User: What is the target, and where does the binder sit on it?

Model: The target is acylphosphatase from Photorhabdus laumondii subsp. laumondii. The site combines a helical surface with neighbouring beta strands.

User: The binder is a nanobody of 124 residues, and these are the sequences.

Target: MIKYGVTIYVYGRVQGVGFRYQTFRWAKLNRLTGYVCNLHDGSVKIVAYGDSEQLNTLTHWLEQGGPPGARIDNFSSQSCAVEDIADFIVRH

Starting binder: QVQLVESGGGSVQAGGSLRLSCAASGSTSSLKTLAWFRQAPGKGREGVAVIASDTYYADAVKGRFTISQDNAKNTLYLQMNSLKPEDTAMYYCAATRILLDFGNIFEEGLYRYWGQGTQVTVSS

Here is the predicted structure of the unmutated complex.
Amino acid sequence: MIKYGVTIYVYGRVQGVGFRYQTFRWAKLNRLTGYVCNLHDGSVKIVAYGDSEQLNTLTHWLEQGGPPGARIDNFSSQSCAVEDIADFIVRH
Amino acid sequence: QVQLVESGGGSVQAGGSLRLSCAASGSTSSLKTLAWFRQAPGKGREGVAVIASDTYYADAVKGRFTISQDNAKNTLYLQMNSLKPEDTAMYYCAATRILLDFGNIFEEGLYRYWGQGTQVTVSS
């Protein structure tokens, strides 16, 4: 199975609304590895590793609004190198 | 959310030219990588040309094909010059909102949106 990596920056009302925790849970259910963290500019960074179907599903989830209670105004996605991380975690 | 519709395919003799168009509709401003792929009979689908942070071409088409888009980014083009019988294939427009890098721009699985294809046939 070929793995790919994406880095996603999410903008909007996305901090202080349970976004990281719900993304963590969603990623675990979808068997993605990587991490999610808050950035100092108010955005959320998601780094995800998986096959193309898993990554396309993540992108679709964010397009549909992502976690309940958040308001996603926009997000950007770009390829990144795959890292050998065994789990998906919340990074502080 | 994004619909892609190709046009401009047809039959042409070797040495000729065709221009393919791909009309995009829906949430097109979110697209970051746009591409043409092709599939010849009995072969897998292969990348032809890609617009991402730069433009990229498969070696087999360099110097003969040009990928472009208009300023509104609603239409993607493939200008195909000096066509050869080996260029005979179904040509597909593809797009993703992931800004792909050189290492994976031809990985078809990373493209979420696809047209239904337009046939190009080049005869001797």

How do they meet?

Model: All structures and binding outcomes here are computed, not measured. Numbering runs sequentially along each chain, not by an antibody scheme. The binder starts out gripping through CDR3. Its I98 and L99 lie along the target strand at S77 to S79, its R97 and R112 form salt bridges with target E63 on the helix, and its E107 and L110 rest against target Y4.

User: The first trial swaps S to F at position 30, E to V at 107 and R to Y at 112. What should that do to binding?

Model: Probably strengthen it, so this becomes the current lead. In CDR3, V107 still rests on target Y4 but gives up a hydrogen bond. Y112 leaves target H60 and E63 to lie against N56. In CDR1, F30 grazes target E63, where serine had no stable contact. Nonpolar surface may be worth more here than the lost polar bonds, though no single swap can take the credit.

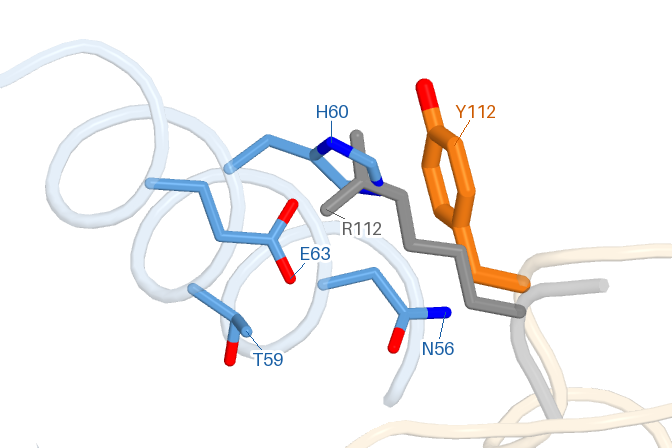
R to Y at position 112 near target N56, T59, H60 and E63, with the old side chain gray, the new one orange and target residues blue. Only one of the repeated predictions is pictured each time, with dashes for its possible hydrogen bonds; the discussion ignores those that don't recur across predictions.

User: Do R to H at position 97 and G to E at 103 make it a weaker binder?

Model: Not weaker; stronger, the prediction says, and both carry forward. R97 had a salt bridge with target E63 and a hydrogen bond to the F75 backbone. The shorter H97 drops these and hydrogen bonds to target T59, which it may fit more neatly. Position 103 makes no lasting contact either way, although an indirect effect is possible.

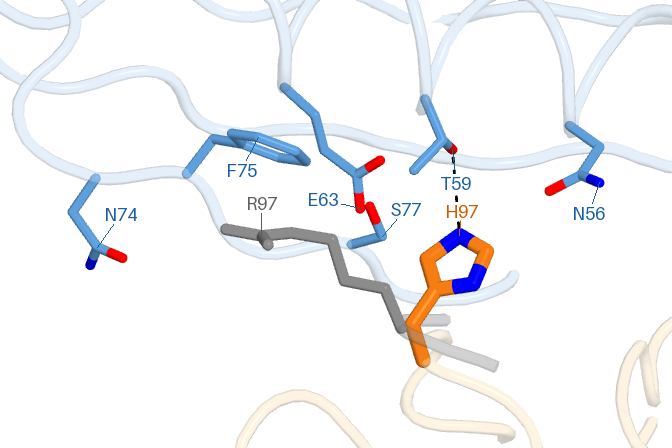
R to H at position 97, with target T59, E63 and F75.

User: Take H to Y at position 97, L to D at 99, G to N at 109 and L to Y at 110. Better or worse than the current lead?

Model: Much worse; predicted binding drops and no reliable pose emerges. The swaps disturb H97 on target T59, L99 on Q78, G109 beside S52 and L110 on Y4 all at once. Bulky rings or a charge in place of leucine could each be responsible.

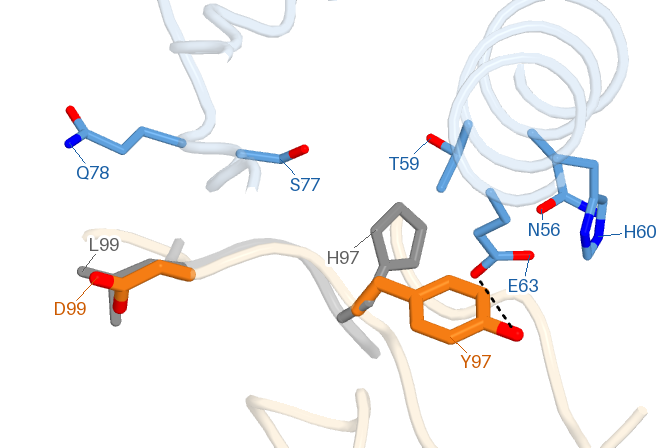
H to Y at position 97 and L to D at 99, with target T59, S77 and Q78.

User: How would you describe the impact of I to A at position 98, L to F at 99 and Y to W at 112?

Model: Strongly negative, most likely, and the binder finds no convincing placement. In the current lead, I98 fills the space by target V6 and S77 to S79, L99 pairs with that strand backbone to backbone, and Y112 bonds to the target S52 backbone. Alanine plausibly leaves a gap, while the larger rings may crowd their neighbours.

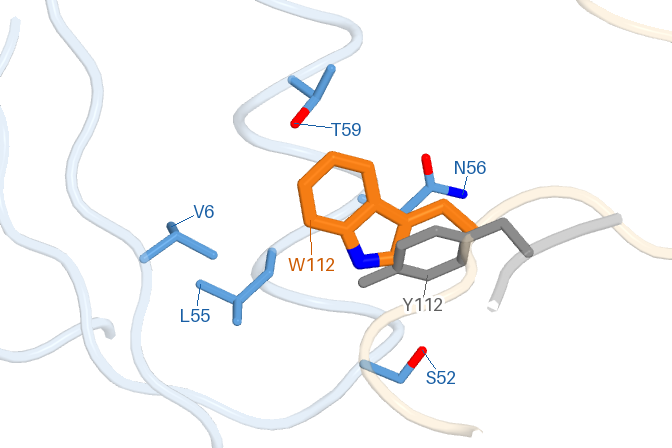
Y to W at position 112, with target S52, L55 and N56.

User: What would you expect from L to E at position 110 with Y to I at 112?

Model: Probably much weaker binding, with no dependable pose. Glutamate puts a charge where L110 meets the ring of target Y4. Isoleucine lacks the flat face that Y112 lays on target N56 and the hydroxyl that can reach S52. Either loss could matter.

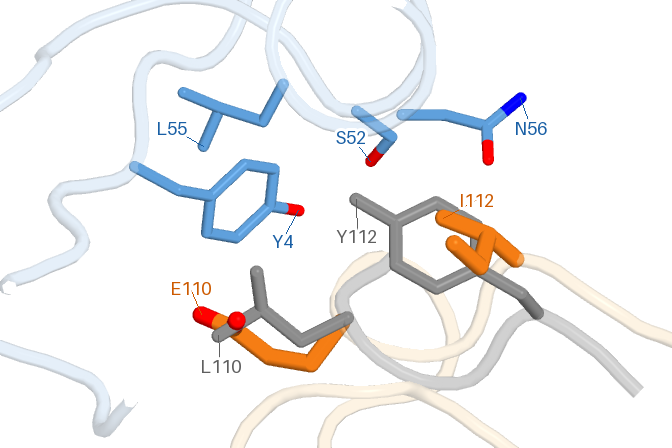
Y to I at position 112 and L to E at 110, with target Y4, S52 and N56.

User: Is binding weaker with E to A at position 108 and G to S at 109?

Model: No, it is predicted to be stronger, making this the current lead. G109 offered only a backbone hydrogen bond to target S52, whereas S109 has a small polar side chain and bonds to target Y4. Position 108 stays clear of the target, but removing its charge may also contribute.

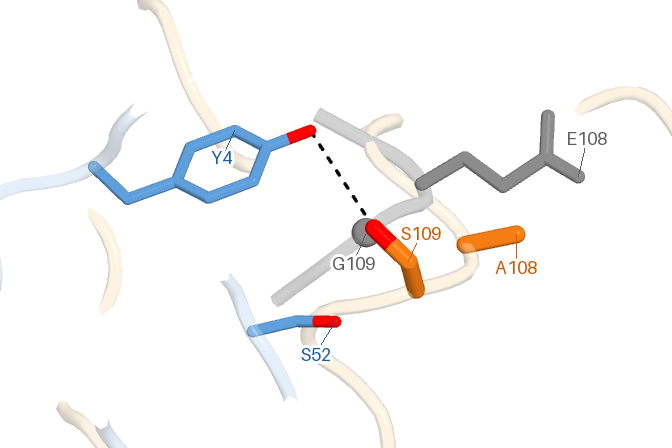
G to S at position 109 and E to A at 108, with target Y4 and S52.

User: I'm considering K to Q at position 32 with N to L at 104. Does that bind better or worse?

Model: Worse; computed binding drops. L104 settles against target Y4, which asparagine only brushed, and Q32 in CDR1 just reaches target S77. However, S109 loses its bond to Y4 and I98 slips off S77. Those losses may outweigh the gains, and the lead stands.

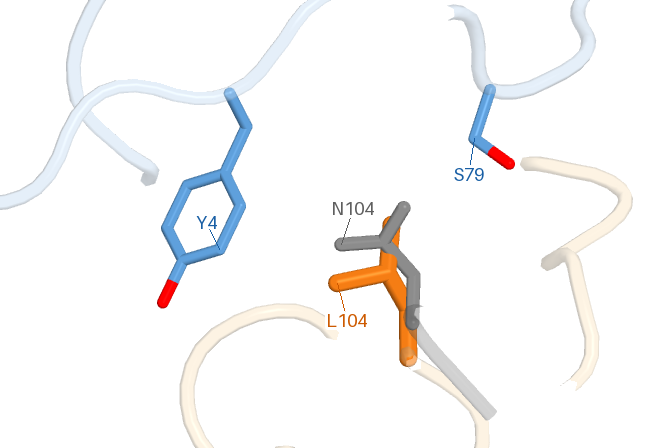
N to L at position 104, with target Y4 and S79.

User: What is the impact of S to D at position 109 and L to P at 110?

Model: Very negative, most likely, leaving no trustworthy pose. S109 bonds to target Y4, and L110 covers Y4 and S52. Aspartate adds a charge to that corner, while proline shortens the side chain and constrains the backbone, so the loop may no longer fit.

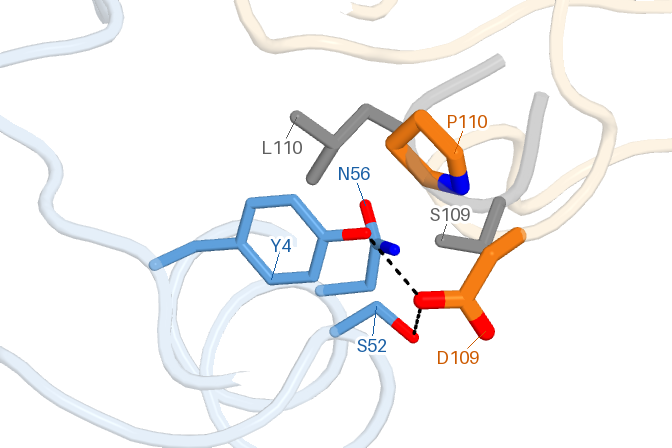
S to D at position 109 and L to P at 110, with target Y4, S52 and N56.

User: What should K to Q at position 32, H to N at 97, N to L at 104 and S to P at 109 do together?

Model: Probably weaken binding. N97 keeps histidine's hold on target T59 and adds a hydrogen bond to S77, while Q32 and L104 make the same contacts as when last tried. P109 has no hydroxyl for target Y4 and only skims S52, and I98 again leaves S77. The new bond apparently does not compensate.

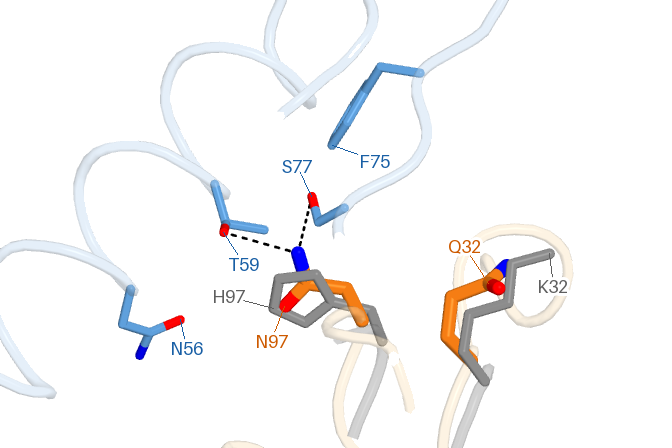
H to N at position 97 and K to Q at 32, with target T59, F75 and S77.

User: Do S to Q at position 29, K to Q at 32, T to S at 96 and N to L at 104 give a weaker binder?

Model: A stronger one, in fact, by prediction, and all four enter the current lead. The pose shifts, bringing binder Q1 and S27 into hydrogen bonds with target E63. Q29 and Q32 lightly touch the target strand, and L104 rests on Y4. Meanwhile V107 and S109 let go of target Y4, and Y112 loses its bond to S52.

Q32 and L104 alone were predicted to hurt, so the swaps at 29 and 96, singly or together, make the difference. S96 has no lasting target contact, so the effect may come through loop shape.

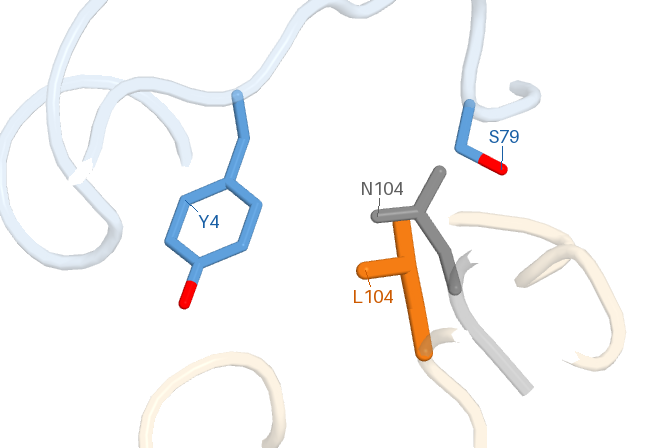
N to L at position 104, with target Y4 and S79.

User: Is L to I at position 104 with S to R at 109 better or worse?

Model: Neither; predicted binding is about the same, and the lead stays. I104 lies on target Y4 as leucine does. In the shifted pose S109 bonds to target S52 and, through its backbone, to N56. R109 keeps only the backbone bond, which suggests the serine hydroxyl is dispensable here.

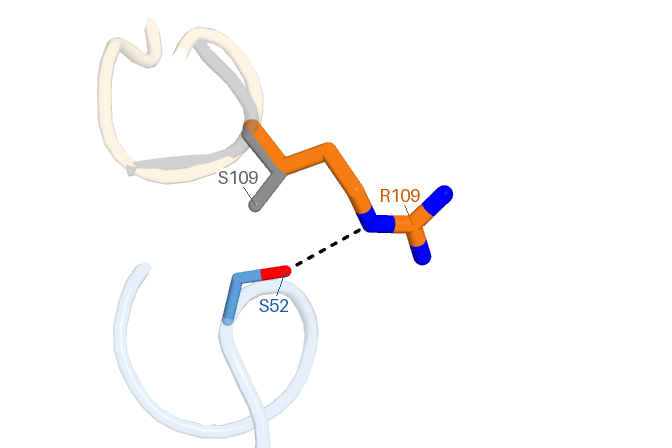
S to R at position 109, with target S52.

User: How would you describe the effect of H to R at position 97 and Y to K at 112?

Model: Sharply negative, most likely. R97 regains the salt bridge with target E63 but loses histidine's hydrogen bond to T59. K112 keeps target N56 but not H60, and binder Y113 no longer lies against E63. As in the early trials, the predictions prefer rings to long, positive side chains at this pair of positions.

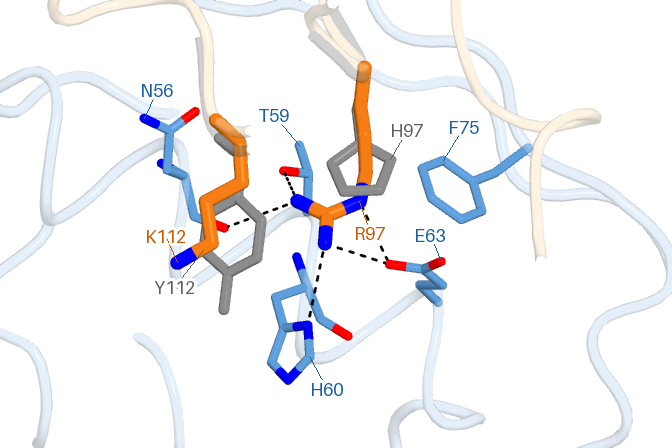
H to R at position 97 and Y to K at 112, with target N56, T59, H60 and E63.

User: What would you expect of D to G at position 101, S to D at 109 and Y to F at 112?

Model: Probably a large loss of binding. G101 keeps the backbone bond to target S79 but loses the side-chain one. D109 gives up the bonds to target S52 and N56, and F112 moves from H60 toward S52. Binder Q1, S27 and F30 lose contacts too, suggesting the whole interface loosens.

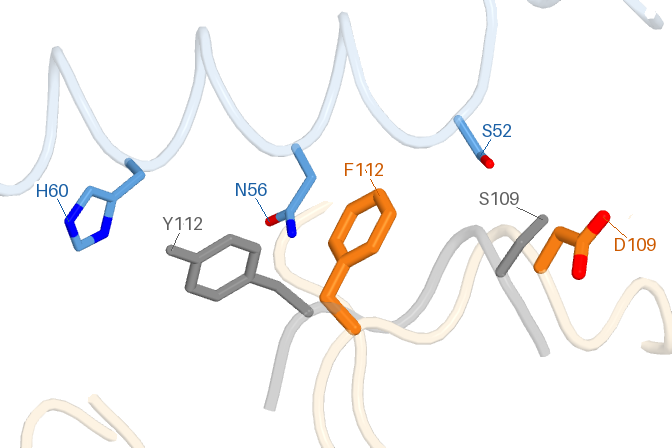
Y to F at position 112 and S to D at 109, with target S52, N56 and H60.

User: Do L to K at position 110 and Y to N at 113 weaken it?

Model: Yes, it is predicted to be far weaker, with no credible pose. Lysine brings a charge to the spot where L110 covers target Y4 and S52. Asparagine is probably too short to replace Y113, which both leans on target E63 and hydrogen bonds to it.

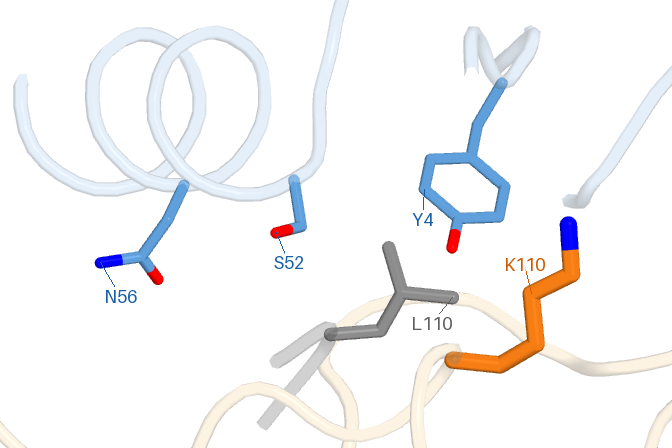
L to K at position 110, with target Y4, S52 and N56.

User: Would H to D at position 97 with L to Q at 99 bind better or worse?

Model: Far worse; expected binding drops and the placement is uncertain. H97 bonds to target T59 and E63, and aspartate would plausibly repel E63. Glutamine could in principle keep the backbone pairing of L99, but it offers target Q78 less nonpolar surface.

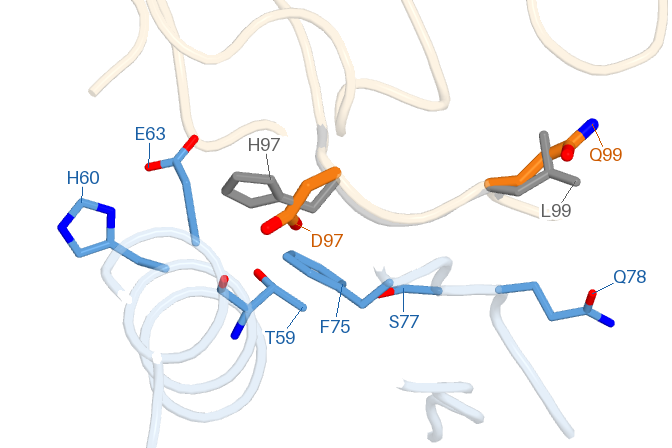
H to D at position 97 and L to Q at 99, laid onto the earlier design's pose, with target T59, E63 and Q78.

User: And the impact of F to Q at position 30 and Y to V at 111?

Model: Heavily negative, most likely, again without a settled pose. F30 now nestles against target E63, N74 and F75, a broad contact that glutamine may not reproduce. Y111 only grazes target N56, but it could support the loop, so either swap may be responsible.

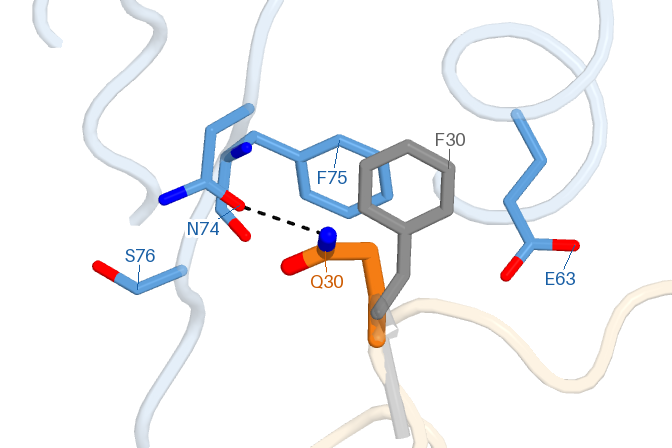
F to Q at position 30, with target E63, N74 and F75.

User: Which design comes out best overall?

Model: The lead from the tenth trial, which has a confidently modelled interface and is predicted to bind far better than the start.

Final binder: QVQLVESGGGSVQAGGSLRLSCAASGSTQFLQTLAWFRQAPGKGREGVAVIASDTYYADAVKGRFTISQDNAKNTLYLQMNSLKPEDTAMYYCAASHILLDFELIFVASLYYYWGQGTQVTVSS

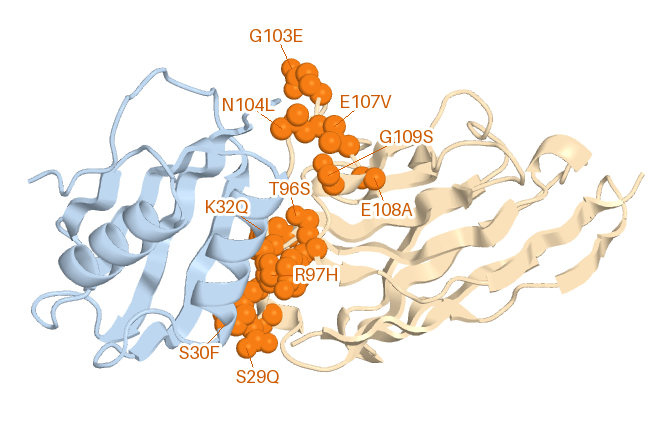
The final complex, with the target pale blue, the binder pale orange and side chains that differ from the start as orange spheres.

User: So what does this target want from a binder?

Model: Along the target strand at S77 to S79, the predictions favor backbone pairing from binder L99, nonpolar bulk from I98 reaching target V6, and a hydrogen bond from D101 to S79. Against target Y4 they favor aliphatic side chains: leucine at 110, and leucine or isoleucine at 104 in the shifted pose.

On the helix they favor rings able to hydrogen bond, with binder H97 at target T59 and E63, Y112 over N56 and H60, and Y113 at E63. Binder Q1 and S27 add bonds to E63, and the ring of F30 lies beside target N74 and F75. Serine suits position 109, and arginine appears tolerated.

The predictions argue against charge or proline at 110, aspartate at 97 or 109, replacing L99 or Y112, and shrinking I98, F30 or Y113. These swaps all came in combinations, so each warning is an inference.